A nanobody against a Variovorax DUF2384 domain-containing protein

This site on the Variovorax DUF2384 domain-containing protein posed a problem of mixed chemistry. Aromatic and aliphatic side chains on its helices offered surface to bury, but a neighboring loop carried a glutamate, which is costly to cover without a hydrogen-bonding partner. All structures and outcomes here were computed, with nothing measured in a laboratory.

Target sequence: MDQAPTQRPLHDPAGQGTADHRRLAQQLCDVVDGREILSPAKFIEMVGMDLDSFASNAHVHRSTVIRAPGAESIQSHIRTSLQVLAAVTTVSGGALKSAVFWYRNEPLAPFNYKTAESLVAEGRAADVLNLLESYQAGFVG

Starting nanobody: QVQLVETGGGLVQPGGSLRLSCTASGFSLILFSKTWYRQAPGKQRELVAVIDGIVDSTNYTDSVRGRFTISRDNTKNMVYLQMNSLKPEDTAVYYCNVKSRNSWGQGTQVTVSS

The predicted pose of the binder on its target:
Amino acid sequence: MDQAPTQRPLHDPAGQGTADHRRLAQQLCDVVDGREILSPAKFIEMVGMDLDSFASNAHVHRSTVIRAPGAESIQSHIRTSLQVLAAVTTVSGGALKSAVFWYRNEPLAPFNYKTAESLVAEGRAADVLNLLESYQAGFVG
Amino acid sequence: QVQLVETGGGLVQPGGSLRLSCTASGFSLILFSKTWYRQAPGKQRELVAVIDGIVDSTNYTDSVRGRFTISRDNTKNMVYLQMNSLKPEDTAVYYCNVKSRNSWGQGTQVTVSS
């Protein structure tokens, strides 16, 4: 049986994106009812956002974040957000603060100057990942 | 602390050329859109040139189009402004900036004068 999708690394011929994803995920780890989850509170602190913005981006009420942090909608949102942040740290050379800044603030011309954060909230994390992968492939070429 | 550092300014006669350079200490310029601005004495800063952080795209203010070229070297963490056919109107302090940030260094003085 294949492992859960959250354990599959980003495609990364150099292997650096996989290590970056694991490092970020470890920073967010929490244990609730004997199960390991990705903590929304730690994610909020890492990104420098507020609870209402996180809940809006994850498409849940703020009370769900507080009372059910392990809910799949919240966990899926954190996982896809981490995939993008890990890819940015890999491409940019590994500085988390710079990657978070880019994620929240860099307007992306191919996507009508939306930020990566906005695109992830719209369910378009794959578009951001594809953009970064195309850049990296051209950078290798 | 992030610091942008501009070099390459100087005194040049009309019609001359200069190449400005910019780097950042403390962060990578990769993936960020980069800009050159200039500010003449007593005037507001104005945009000169933009290079996109990801796609292969550049843009220029009309008064420099065809004379100035913005470029980058990601392996050196550098952005450049090649300035040709310089005019007295180009006299200004030139600043580089990452578009999504609002930090300004001291800039580099360009003076075009006989």
């Amino acid at each position: 049986m294949d492992q859960a999708p959250t354990q599959r690394p980003l495609h990364d011929p150099a292997g650096q994106g996989t290590a970056d994803h694991r490092r970020l995920a470890q920073q967010l780890c929490d244990v609730v009812d004997g199960r390991e989850i990705l903590s929304p509170a730690k994610f909020i602190e890492m990104v420098g956002m507020d609870l209402d913005s996180f809940a809006s981006n994850a498409h849940v009420h703020r009370s769900t974040v507080i009372r059910a942090p392990g809910a799949e909608s919240i966990q899926s949102h954190i996982r896809t957000s981490l995939q993008v942040l890990a890819a940015v740290t890999t491409v940019s050379g590994g500085a988390l603060k710079s990657a978070v800044f880019w994620y929240r603030n860099e307007p992306l011309a191919p996507f009508n100057y939306k930020t990566a954060e906005s695109l992830v909230a719209e369910g378009r994390a794959a578009d951001v990942l594809n953009l970064l992968e195309s850049y990296q492939a051209g950078f290798v070429g | 602390q992030v610091q942008l550092v501009e070099t390459g300014g100087g005194l040049v006669q009309p019609g001359g050329s200069l190449r400005l350079s910019c780097t950042a200490s403390g962060f990578s310029l990769i993936l960020f859109s980069k800009t050159w601005y200039r500010q003449a004495p007593g005037k507001q800063r104005e945009l000169v040139a933009v290079i996109d952080g990801i796609v292969d795209s550049t843009n220029y203010t009309d008064s420099v189009r065809g004379r100035f070229t913005i470029s980058r070297d990601n392996t050196k963490n550098m952005v450049y402004l090649q300035m040709n056919s310089l005019k007295p109107e180009d006299t200004a302090v030139y600043y580089c900036n990452v578009k999504s940030r609002n930090s300004w260094g001291q800039g580099t003085q360009v003076t075009v004068s006989s």

Numbering runs sequentially along each chain, without an antibody scheme. At the start, the binder's Leu31 (CDR1) and Ile54 (CDR2) lay against the target's Trp102 and Tyr135, while its Ser33 and Ser100 hydrogen-bonded to the target's Glu106. Each variant was compared with the parent sequence, the best design up to that point.

1. Where R101L was made in CDR3, predicted affinity climbed. The binder's leucine packed against the target's Phe101, as arginine had, and probably suited that ring by covering it without a charge. The binder's Phe27 also reached the ring, and its Ser28 backbone gained a hydrogen bond to the target's Ser98. This became the parent sequence.

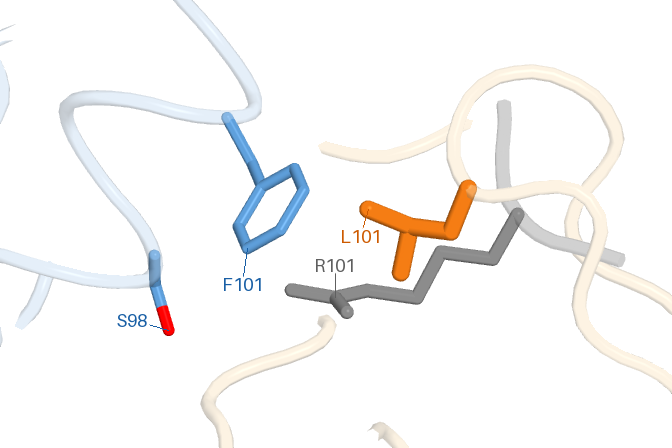
R101L beside the target's Ser98 and Phe101, with the old side chain gray, the new one orange and target residues blue. These views use one predicted model apiece and draw its polar contacts as dashes; the text follows the consensus of the predictions, so the two can differ.

2. With F27Y and S28K in CDR1 and G53N in CDR2, the modelled hold loosened sharply. The binder's Tyr27 kept the target's Ser98 but lost Lys97 and Phe101, and its Lys28 lacked the backbone bond to Ser98. The binder's Asn53, like glycine, only grazed the target's Tyr135. Lost CDR1 contacts may explain the drop, though no replacement was isolated.

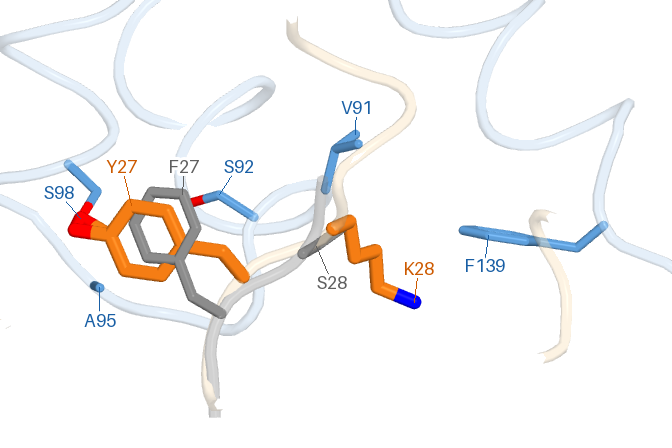
F27Y and S28K near the target's Val91, Ser92 and Ser98, with the old binder laid onto the new pose.

3. Under I54L in CDR2, computed affinity moved downward. Leucine added the target's Leu132 and Tyr135 to isoleucine's partners, Trp102 and Leu131. However, the binder's Leu31 left Tyr135 and its Val55 left the target's Pro110, so the wider reach may have come at its neighbors' expense.

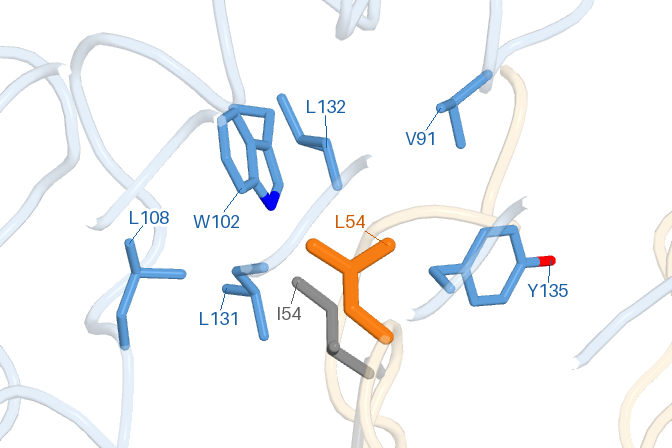
I54L among the target's Trp102, Leu131, Leu132 and Tyr135.

4. As a result of F27L in CDR1 and L101F in CDR3, predicted affinity decreased steeply. The smaller Leu27 retained the target's Ser98 but no longer reached Lys97 or Phe101. The binder's new Phe101 met the target's Phe101 as leucine had, gaining no partner for its extra bulk. Either change could have been responsible.

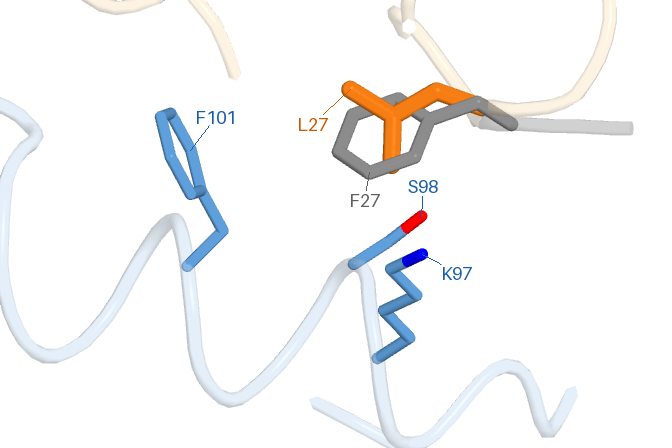
F27L beside the target's Lys97, Ser98 and Phe101.

5. Where I54M and L101F were combined, expected affinity fell a long way. The binder's flexible Met54 reached the target's Leu132 and Tyr135, but its Val55 lost Pro110 and its Ser100 stopped packing on Glu106. That last loss had also accompanied L101F in variant 4, casting suspicion on the larger ring without proving it at fault.

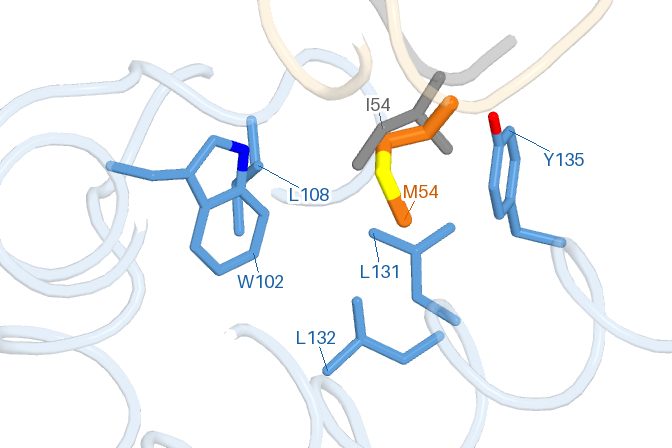
I54M among the target's Trp102, Leu131, Leu132 and Tyr135.

6. With F32Y in CDR1 and G53A and I54L in CDR2, the modelled hold tightened. The binder's Tyr32 kept phenylalanine's contacts with the target's Phe101, Trp102 and Glu106, and its Leu54 again spread onto Leu132 and Tyr135. The binder's Ala53 grazed Glu106 and its Asp52 gained Ala109, although its Phe27 lost Ser98 and Phe101. Since I54L alone had been unfavorable, the gain apparently depended on one or both accompanying replacements. All three entered the parent sequence.

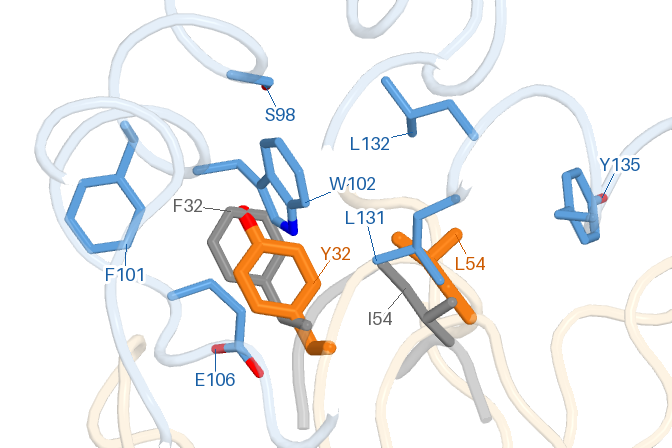
I54L and F32Y with the target's Phe101, Trp102, Glu106, Leu132 and Tyr135.

7. Under I30F and Y32F in CDR1 and L101R in CDR3, computed affinity moved far downward. The binder's Phe30 added the target's Val91 to its Tyr135 contact, Phe32 kept tyrosine's partners, and Arg101 hydrogen-bonded to the target's Ser98. Yet the pose shifted, and the binder's Val55 lost Pro110. The new contacts seemingly could not offset the rearrangement or the reversal of two earlier replacements.

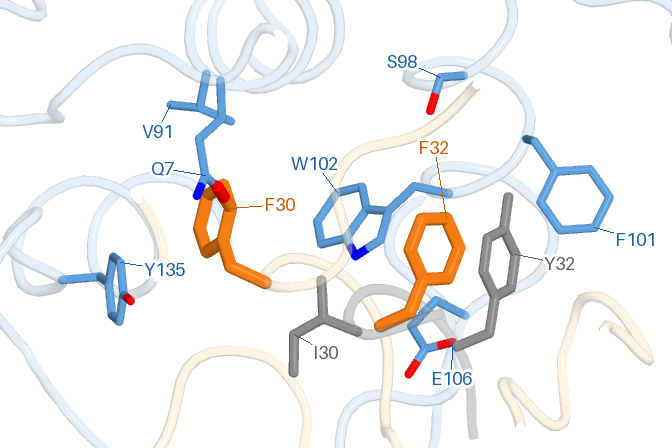
Y32F and I30F near the target's Val91, Trp102, Glu106 and Tyr135.

8. As a result of S28T in CDR1 and S100T in CDR3, predicted affinity increased. The binder's Thr28 hydrogen-bonded to the backbone of the target's Val91, which serine had scarcely touched. Its Thr100 preserved the bond to Glu106 and added packing on the target's Phe101 and Asn105. Threonine keeps a hydroxyl while adding a methyl group, which plausibly suited these partly polar surfaces. Both replacements were carried forward, their separate contributions unknown.

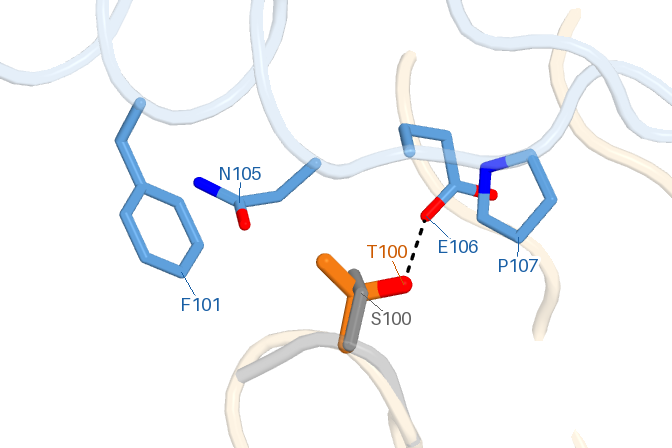
S100T beside the target's Phe101, Asn105 and Glu106.

9. Where I30L (CDR1), D52S (CDR2) and T100S (CDR3) were made, expected affinity dropped sharply. The binder's Leu30 gained the target's Phe139, but its shorter Ser52 nearly lost Ala109. Its Ser100 kept the Glu106 bond without threonine's packing, and its Thr28 lost the Val91 bond. New hydrogen bonds to the target's Tyr135 apparently did not compensate.

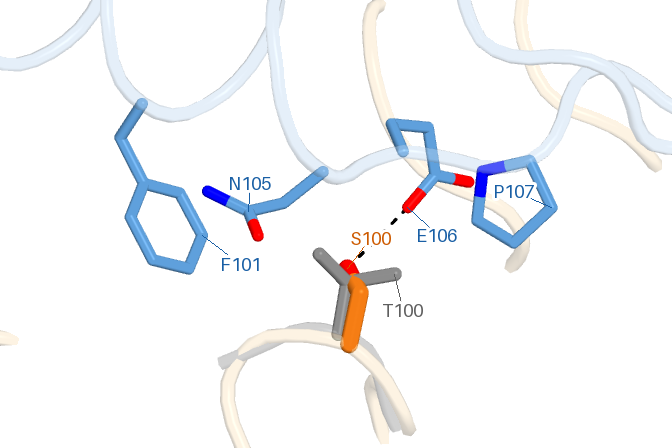
T100S beside the target's Phe101, Asn105 and Glu106.

10. With T28S, A53G and T100S, one in each CDR, the modelled hold loosened greatly. Each replacement removed a methyl group. The binder's Ser28 lost the bond to the target's Val91, Gly53 left Glu106, and Ser100 gave up Phe101. Together these losses suggested that small side chains were helping to seat the loops.

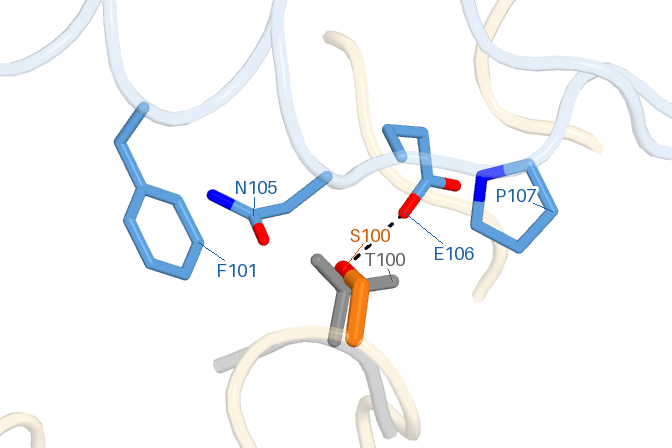
T100S with the target's Phe101, Asn105, Glu106 and Pro107.

11. Under Y32F alone, computed affinity moved steeply downward. Phenylalanine kept the target's Trp102 and Glu106 and added Phe101, while the binder's Thr28 lost its Val91 bond and its Leu54 lost Leu132. This isolated the tyrosine hydroxyl as important. It had shown no hydrogen bond to the target, so its role may have been indirect, perhaps in positioning CDR1.

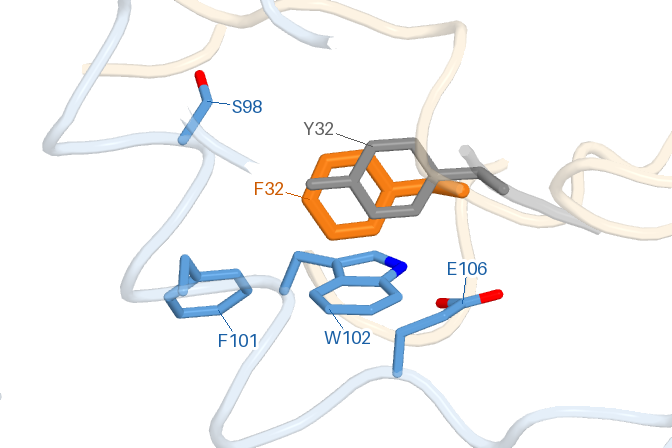
Y32F beside the target's Phe101, Trp102 and Glu106.

12. As a result of T100Q, predicted affinity decreased markedly. Glutamine lay against the target's Glu106 and Pro107, losing threonine's hydrogen bond and its packing on Phe101 and Asn105. The longer side chain probably overshot a spot that suited a short hydroxyl donor.

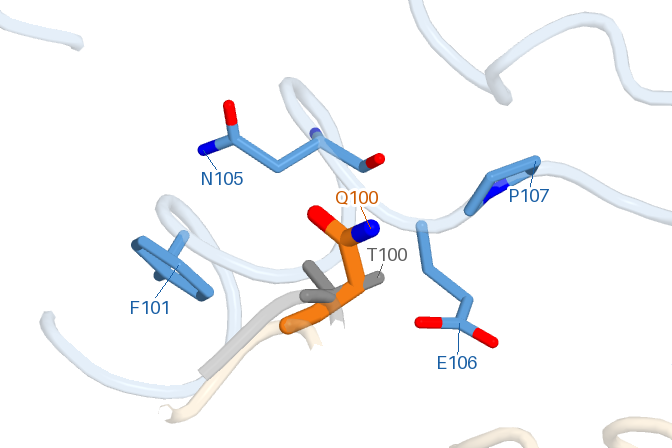
T100Q beside the target's Phe101, Asn105, Glu106 and Pro107.

13. Where Y32H was made, expected affinity fell heavily. Histidine retained the target's Trp102 and Glu106 and even hydrogen-bonded to the glutamate, but the binder's Thr100 moved off Phe101 and Asn105. As in variant 11, replacing tyrosine appeared to unsettle contacts elsewhere.

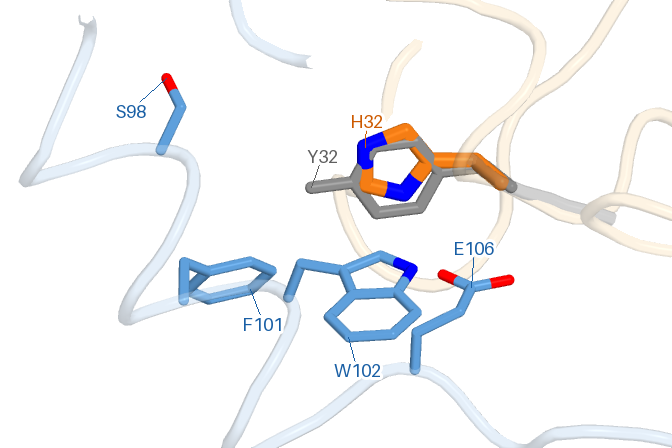
Y32H beside the target's Phe101, Trp102 and Glu106.

14. With L31I and Y32R in CDR1, the modelled hold loosened drastically. Both original residues had packed on the target's Trp102, and Leu31 had also bonded to it through its backbone. Branching close to the backbone or a charge beside the tryptophan might have disrupted this, but no reliable pose emerged to show it.

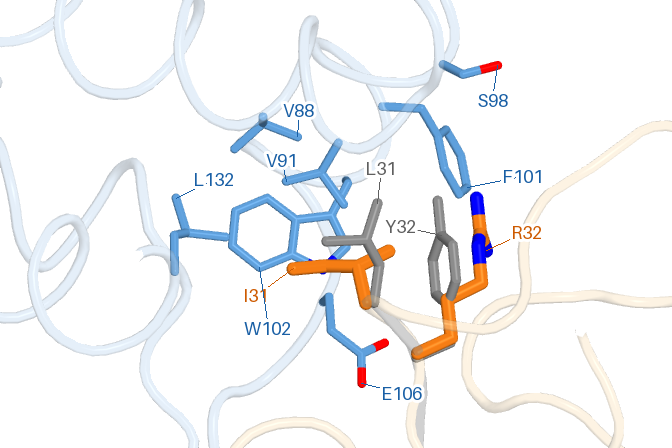
L31I and Y32R near the target's Val91, Trp102 and Glu106, with the variant laid onto the earlier design's pose.

15. Under Y32G, L54T and T100D, computed affinity moved far downward. The replacements removed CDR1's ring from the target's Trp102, shrank CDR2's hydrophobic contact and put an acid in CDR3 where threonine had bonded to the target's Glu106. Lost burial and charge repulsion were plausible causes, though the pose was too uncertain to interpret.

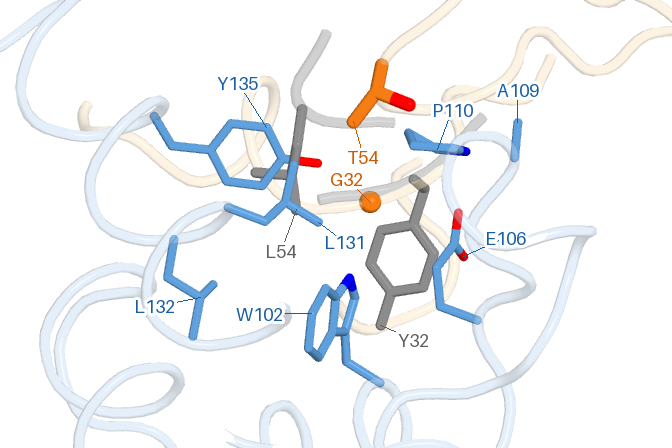
L54T and Y32G with the target's Trp102, Glu106, Leu131 and Tyr135.

Variant 8 was the best overall, carrying S28T, F32Y, G53A, I54L, S100T and R101L. Its interface was confidently modelled, and its predicted binding was far stronger than the starting design's.

Final sequence: QVQLVETGGGLVQPGGSLRLSCTASGFTLILYSKTWYRQAPGKQRELVAVIDALVDSTNYTDSVRGRFTISRDNTKNMVYLQMNSLKPEDTAVYYCNVKTLNSWGQGTQVTVSS

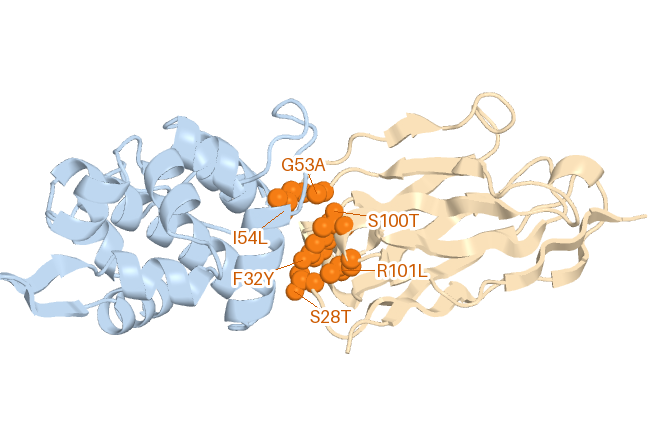
The final complex, with the target pale blue, the binder pale orange and side chains that differ from the start as orange spheres.

The predictions favored nonpolar cover for the target's aromatic patch: binder Leu31 and Tyr32 on Trp102, Ile30 on Tyr135, and Leu101 rather than arginine on Phe101. Tyrosine at 32 clearly outperformed phenylalanine and histidine. Binder Leu54 spanned the target's Trp102, Leu131, Leu132 and Tyr135, but was favored only in combination with Tyr32 and Ala53. At the polar edges, the predictions favored short hydroxyl-bearing side chains, with binder Thr100 bonding to Glu106 and Thr28 to the Val91 backbone. They argued against glutamine at 100 and, less certainly because other replacements came along, against an acid there, a ring at 101 or trimming the small methyl-bearing residues. Above all, they disfavored extra contacts won at the cost of the neighboring ones.